Client: The target is bacterial RNA pyrophosphohydrolase: MVARPLEAVSRVNELTMGSLMEKPYRPCVVAVIQNEEGLLLAGERADLTGSWQLPQGGIDPGETATVAVLRELHEEIGTSKLSILKHHAEWIRYNFPPEFAKGRMAEWAGQEQQWFLMKFDPGEVAHLELSEGEFSSLKWISPRELLEGIVHWKREAYQIGLSTFGLL

The starting nanobody is: EVKLVESGGGLVQPGGSLRLSCAASGFTFSRFFMGWYRQTPGKQRDLVADIAGDGSASYGDSVKGRFTISRDNTKNTVYLQMNSLKPEDTAVYYCARWSMKNDGFGGYWGQGTQVTVSS

This is the structural model for those sequences.
């Protein structure tokens, strides 16, 4: 897909300032994987050392949210052998900080997310060595500690998403 | 381990051409945006070009029509063909991996390759 030319972007921005104040949100899924102790599986971002987050990713065109979350888990933690306990299908949004609006990121206001509460199937564990390398490490973390450590532009979305499952 | 290794930089006269290559490993290459950025001393890295997994490309204003980004997903390699080079193109050129999967904040970078355009 060819990127939009700058002239077209400039004309669209002029009209957007006056009539279209809303950029679209990228449809995504988030996986809350809980163990029997109530801890959540978090990944350390390979692109931002020290930053821990839940597995997450985009919903492809024509893909259901349920299919997307399992595909993203295969990609990010090396397995899709998990069971869905709850699915929050209402969208939870966060905006990208304005300073990130460059290149193709500028077409999106942020993400809109469907959240899933999940657990590993019996006997299954994460296989980070089989993943695509989005996370450099994994750990089990309390919901409160996760919320306190998430990058600030995602914190409100995490507050809502974790609260939806009674985890806060 | 994610690795990005740039090559193909060097000294060239104005009006000349260079082709940069970036060999990528440690991730599923076709699922990521790849890009080239450049940096002169004391300045931030500027976008030169990026390319999606399906081959669609975009360019910074100062290089449109002169530079072409391409990728070979079977060789896990991204290229930058630089034609009609100008002294202003002198910089360290960095290969970058980007993902639209997340918030766009981080990125993975190579070590860079120097391009010098002088008479």
């Amino acid at each position: 897909m060819v990127a939009r030319p700058l002239e077209a972007v400039s004309r669209v921005n002029e009209l957007t300032m006056g009539s279209l104040m809303e950029k679209p949100y990228r449809p995504c899924v988030v996986a809350v994987i809980q163990n029997e102790e109530g801890l959540l599986l978090a990944g350390e971002r390979a692109d931002l050392t020290g930053s821990w987050q839940l597995p997450q990713g985009g919903i492809d065109p024509g893909e259901t949210a349920t299919v997307a979350v399992l595909r993203e888990l295969h990609e990010e933690i090396g397995t899709s052998k998990l069971s869905i306990l709850k699915h929050h299908a209402e969208w939870i949004r966060y905006n990208f900080p304005p300073e990130f609006a460059k290149g193709r990121m500028a077409e999106w206001a942020g993400q809109e997310q469907q959240w899933f509460l999940m657990k590993f199937d019996p006997g299954e564990v994460a296989h980070l060595e089989l993943s695509e390398g989005e996370f450099s490490s994994l750990k089990w973390i309390s919901p409160r500690e996760l919320l306190e450590g998430i990058v600030h532009w995602k914190r409100e979305a995490y507050q809502i998403g974790l609260s939806t499952f009674g985890l806060l | 381990e994610v690795k990005l290794v740039e090559s193909g930089g060097g000294l060239v006269q104005p009006g000349g051409s260079l082709r940069l290559s970036c060999a990528a490993s440690g991730f599923t290459f076709s699922r990521f945006f790849m890009g080239w950025y450049r940096q002169t001393p004391g300045k931030q890295r500027d976008l030169v070009a990026d390319i999606a997994g399906d081959g669609s490309a975009s360019y910074g204003d100062s290089v449109k029509g002169r530079f072409t980004i391409s990728r070979d997903n079977t060789k896990n390699t991204v290229y930058l063909q630089m034609n009609s080079l100008k002294p202003e193109d002198t910089a360290v050129y960095y290969c970058a991996r980007w993902s639209m999967k997340n918030d766009g904040f981080g990125g993975y970078w190579g070590q860079g390759t120097q391009v010098t355009v002088s008479s």

Consultant: All structures and effects here are a model's predictions, plausible but unmeasured.

Client: Rate F to R at binder position 33, numbered sequentially, as positive, negative or null for affinity.

Consultant: Negative, most likely. F33, in CDR1, rests against target R104, and the variant has no reliable pose. Two neighbouring arginines probably repel.

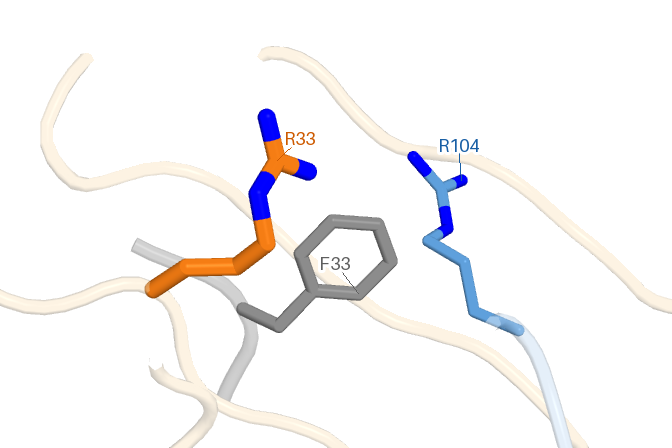
F to R at position 33 beside target R104, with the old side chain gray, the new orange and the target blue. These views use one predicted model apiece and draw its polar contacts as dashes; a bond that most other predictions lack is treated as absent in the text.

Client: Is D to K at position 50 worth pursuing?

Consultant: No, it's predicted to bind worse. D50, in CDR2, forms a salt bridge with target R104. Lysine gives no dependable pose, plausibly because attraction becomes repulsion.

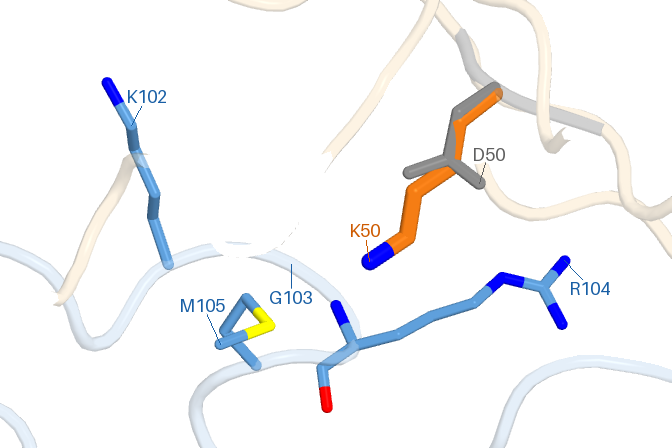
D to K at position 50, with target K102, G103, R104 and M105.

Client: Assume R to N at position 97. Is binding predicted to drop?

Consultant: Yes, predicted to drop. R97, in CDR3, only grazes target G133, so its contacts don't explain why the variant cannot be placed reliably.

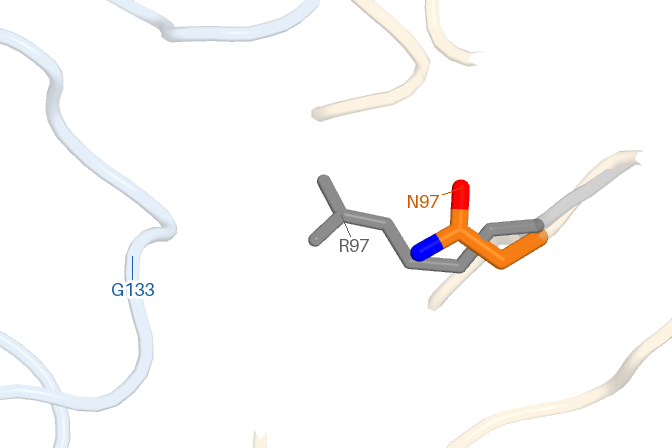
R to N at position 97, with target G133.

Client: How would you rate F to H at position 105?

Consultant: Positive, most likely, and this becomes the working design. F105, in CDR3, lies against target L48, F100 and W153, whereas histidine just brushes D47. Elsewhere, binder T28 and R97 gain hydrogen bonds to target E132, and W98 replaces M100 against target R104. The benefit may come from those adjustments.

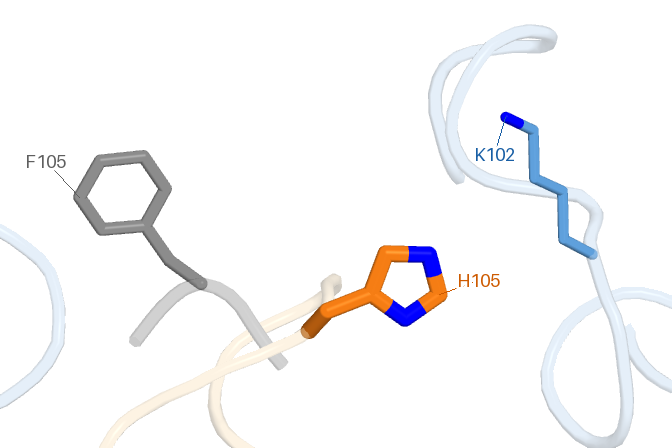
F to H at position 105, with target K102.

Client: Is D to T at position 50 worth pursuing?

Consultant: No, predicted binding is far worse, with no trustworthy pose. D50 now holds target R104 through packing, a salt bridge and a hydrogen bond to its backbone. Since a neutral replacement also suffers, the negative charge itself probably matters.

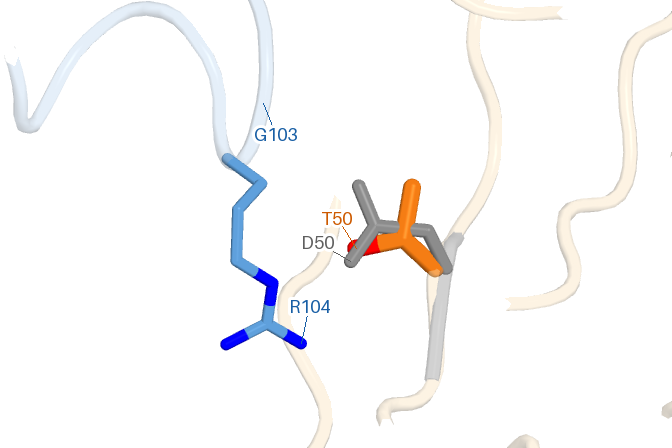
D to T at position 50, with target G103 and R104.

Client: Suppose a trial introduces F to K at position 33. Does predicted binding drop?

Consultant: Yes, sharply. The ring against target R104 is gone, and no convincing pose emerges. As with arginine, a positive charge seems a poor substitute for an aromatic face.

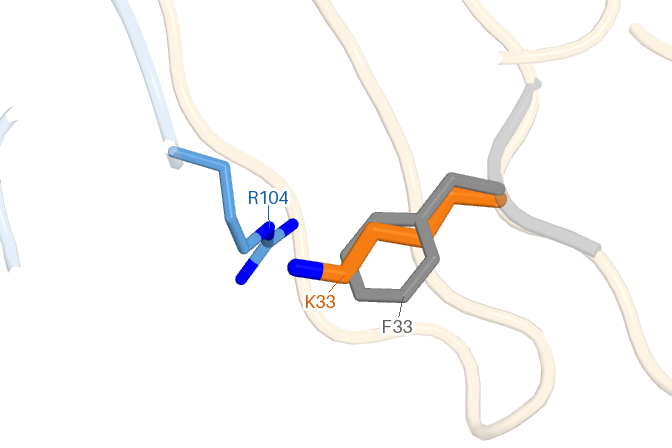
F to K at position 33, with target R104.

Client: Rate R to Q at position 31 together with D to L at position 103.

Consultant: Negative, most likely, with an uncertain pose. R31, in CDR1, pairs with target D60 and E75, though close to positive R71. D103, in CDR3, hydrogen-bonds to target Y94 and W153 and pairs with K154. Both substitutions remove charges, so either could be responsible.

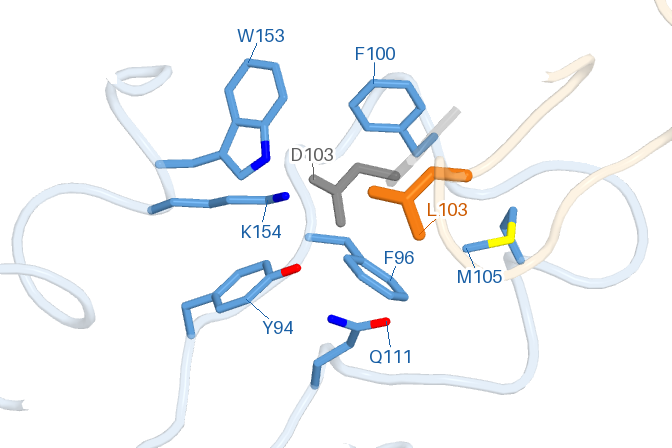
D to L at position 103, with target residues including Y94, W153 and K154.

Client: Is F to L at position 32, plus Y to F at position 108, worth pursuing?

Consultant: No, it's expected to bind worse, and no clear pose appears. Binder F32 lies against target E132 and E134, while Y108 touches target A46 and hydrogen-bonds to the G133 backbone. Losing the first's ring or the second's hydroxyl could explain it.

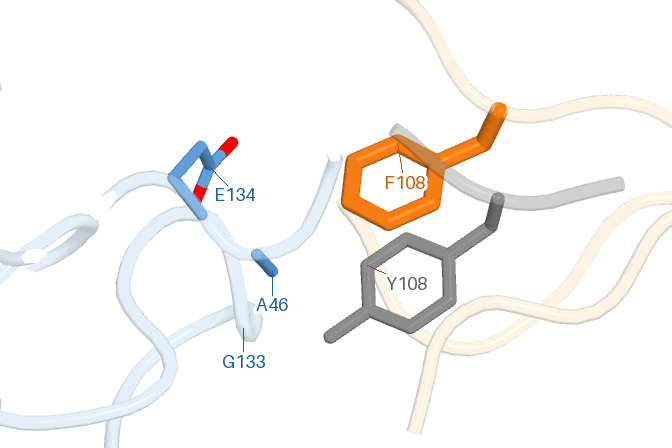
Y to F at position 108, with target A46, G133 and E134.

Client: Assume S to A at position 58. Is binding predicted to drop?

Consultant: No, predicted to stay level. In CDR2, serine skims target G103 and R104. Alanine sits more snugly against them without evident benefit, so the working design keeps serine.

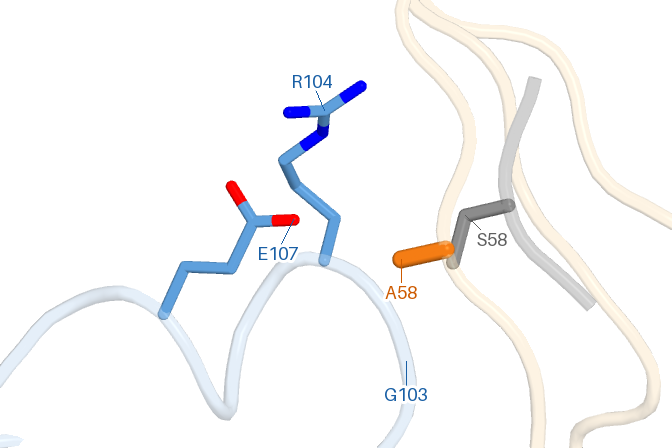
S to A at position 58, with target G103, R104 and E107.

Client: Rate A to S at position 57.

Consultant: Null, most likely. Either residue scarcely reaches target R104. Binder M100 picks up contact with target F96, but the substitution isn't kept.

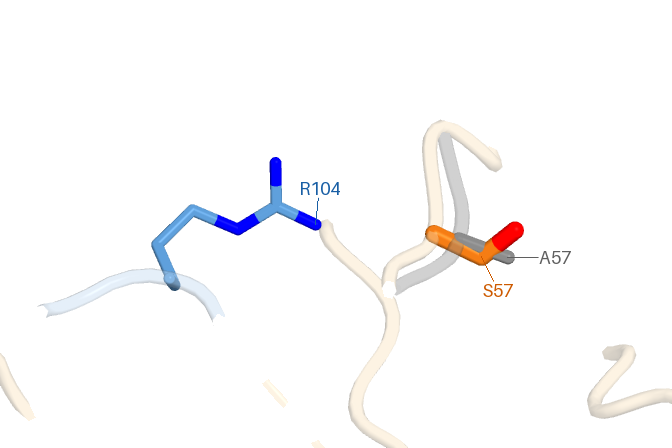
A to S at position 57, with target R104.

Client: Is M to F at position 100 worth pursuing?

Consultant: Yes, it's predicted to bind better, and joins the working design. This CDR3 methionine contacts target R26, M105 and W108, and phenylalanine adds F96 and R104. The ring probably fills that pocket more fully, outweighing binder D103's lost contacts with target F96 and K154.

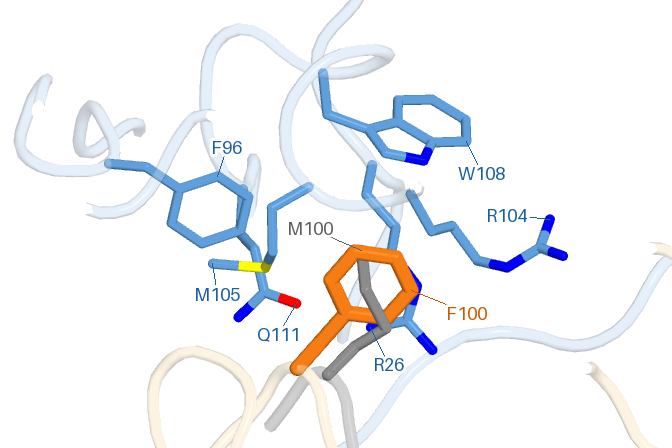
M to F at position 100, with target R26, F96, R104, M105 and W108.

Client: With G to Y at position 107, is binding predicted to drop?

Consultant: Yes, predicted to drop. This CDR3 glycine lightly touches target A46 and D47, while tyrosine finds no lasting partner. The binder shifts, gaining contact between its F27 and target E132 but losing that between its W98 and target M105. The ring may be too bulky here.

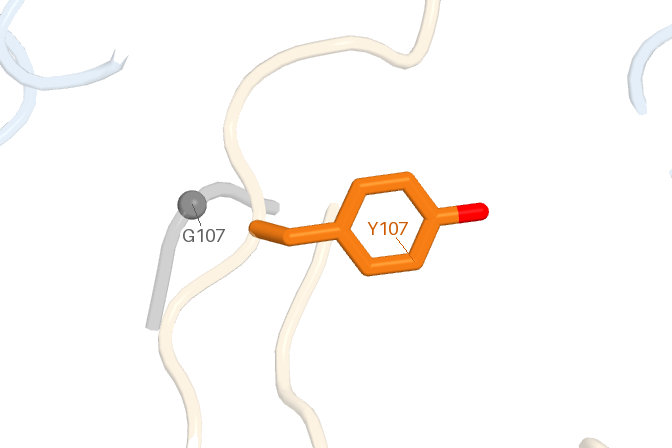
G to Y at position 107, with no target residue near enough to show.

Client: Rate R to M at position 97 combined with Y to F at position 108.

Consultant: Negative, most likely. Binder R97 and Y108 hydrogen-bond to the target backbone at E132 and G133, respectively. Their replacements lean on target D47 in a shifted pose. Losing those polar anchors probably hurts, though this trial cannot apportion the blame.

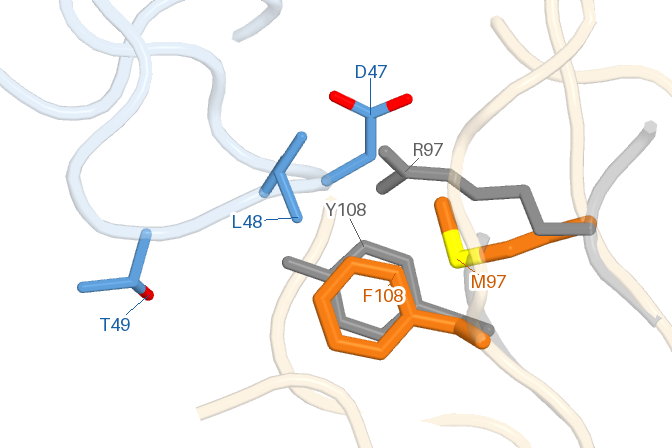
R to M at position 97 and Y to F at position 108, with target D47, L48 and T49.

Client: Is S to A at position 58, with G to S at position 107, worth pursuing?

Consultant: Yes, predicted binding is far better, and both enter the working design. A58 gives up serine's hydrogen bond to the target R104 backbone and nestles against G103 and R104. S107 gains a hydrogen bond to target E134, while binder R31 switches from target D60 to E132 and escapes R71's like charge. Alanine alone was neutral, which hints at S107, but that was in an earlier design and the two may cooperate.

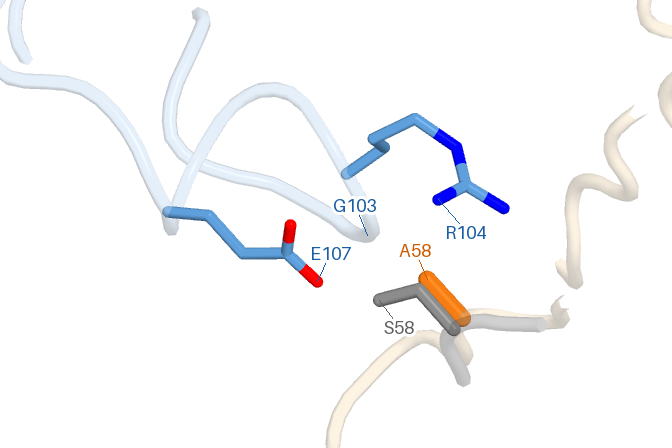
S to A at position 58, with target G103, R104 and E107.

Client: Assume S to R at position 107. Does predicted binding fall?

Consultant: Yes, steeply. The hydrogen bond to target E134 disappears, and arginine makes no stable contact. The pose moves, breaking salt bridges from binder R31 and D46 to target E132 and K102. As with tyrosine, size is the likely problem, despite the acidic residues nearby.

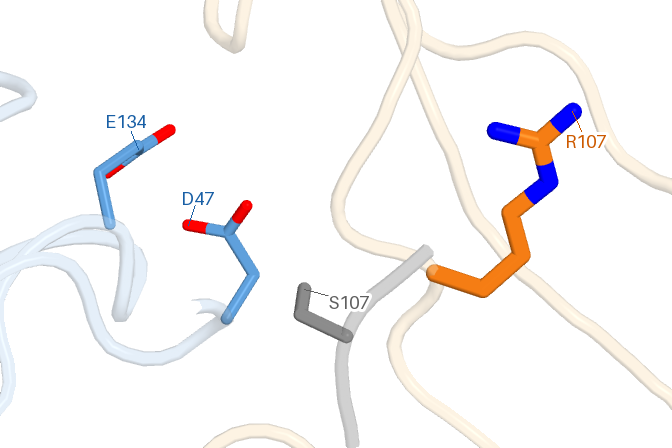
S to R at position 107, with target D47 and E134.

Client: Rate F to W at position 100.

Consultant: Null, most likely. Tryptophan keeps phenylalanine's partners and reaches target F96, which phenylalanine no longer contacts in the working design. However, binder K101 loses its salt bridge to target E75. These effects may cancel, and phenylalanine stays.

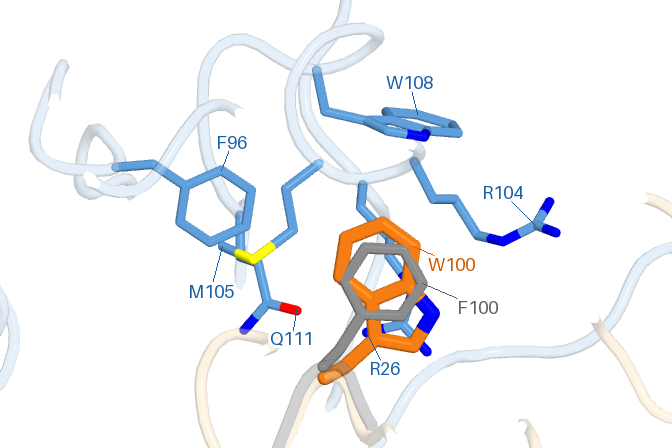
F to W at position 100, with target R26, F96, R104, M105 and W108.

Client: Which design comes out best overall?

Consultant: The one carrying S to A at position 58, M to F at position 100, F to H at position 105 and G to S at position 107. It has a confidently modelled interface and is predicted to bind far better than the start: EVKLVESGGGLVQPGGSLRLSCAASGFTFSRFFMGWYRQTPGKQRDLVADIAGDGSAAYGDSVKGRFTISRDNTKNTVYLQMNSLKPEDTAVYYCARWSFKNDGHGSYWGQGTQVTVSS

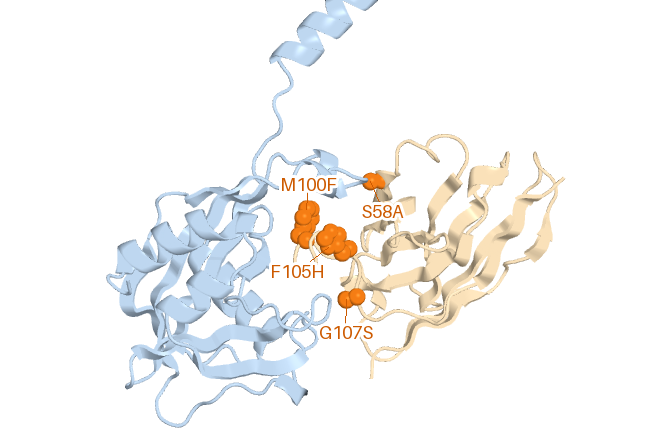
The whole final complex, with the target pale blue, the binder pale orange and the substituted side chains as orange spheres.

Client: What does this target want from a binder?

Consultant: Around target R104, the predictions favor an acid at binder position 50 and an aromatic ring at 33, with W98 and A58 packed alongside. Position 100 also suits an aromatic, though tryptophan offers nothing over phenylalanine. At 105, histidine is preferred to phenylalanine, perhaps indirectly.

Along the target loop from E132 to E134, they favor polar partners: binder T28, R31, R97, Y108 and a small hydrogen-bonding serine at 107. Binder K101, never varied, pairs with the target's helical E72, E75 and E76, and binder D103 pairs with target R45.

They argue against positive charge at 33 or 50, removing the acid at 50, replacing R97, and bulky side chains at 107.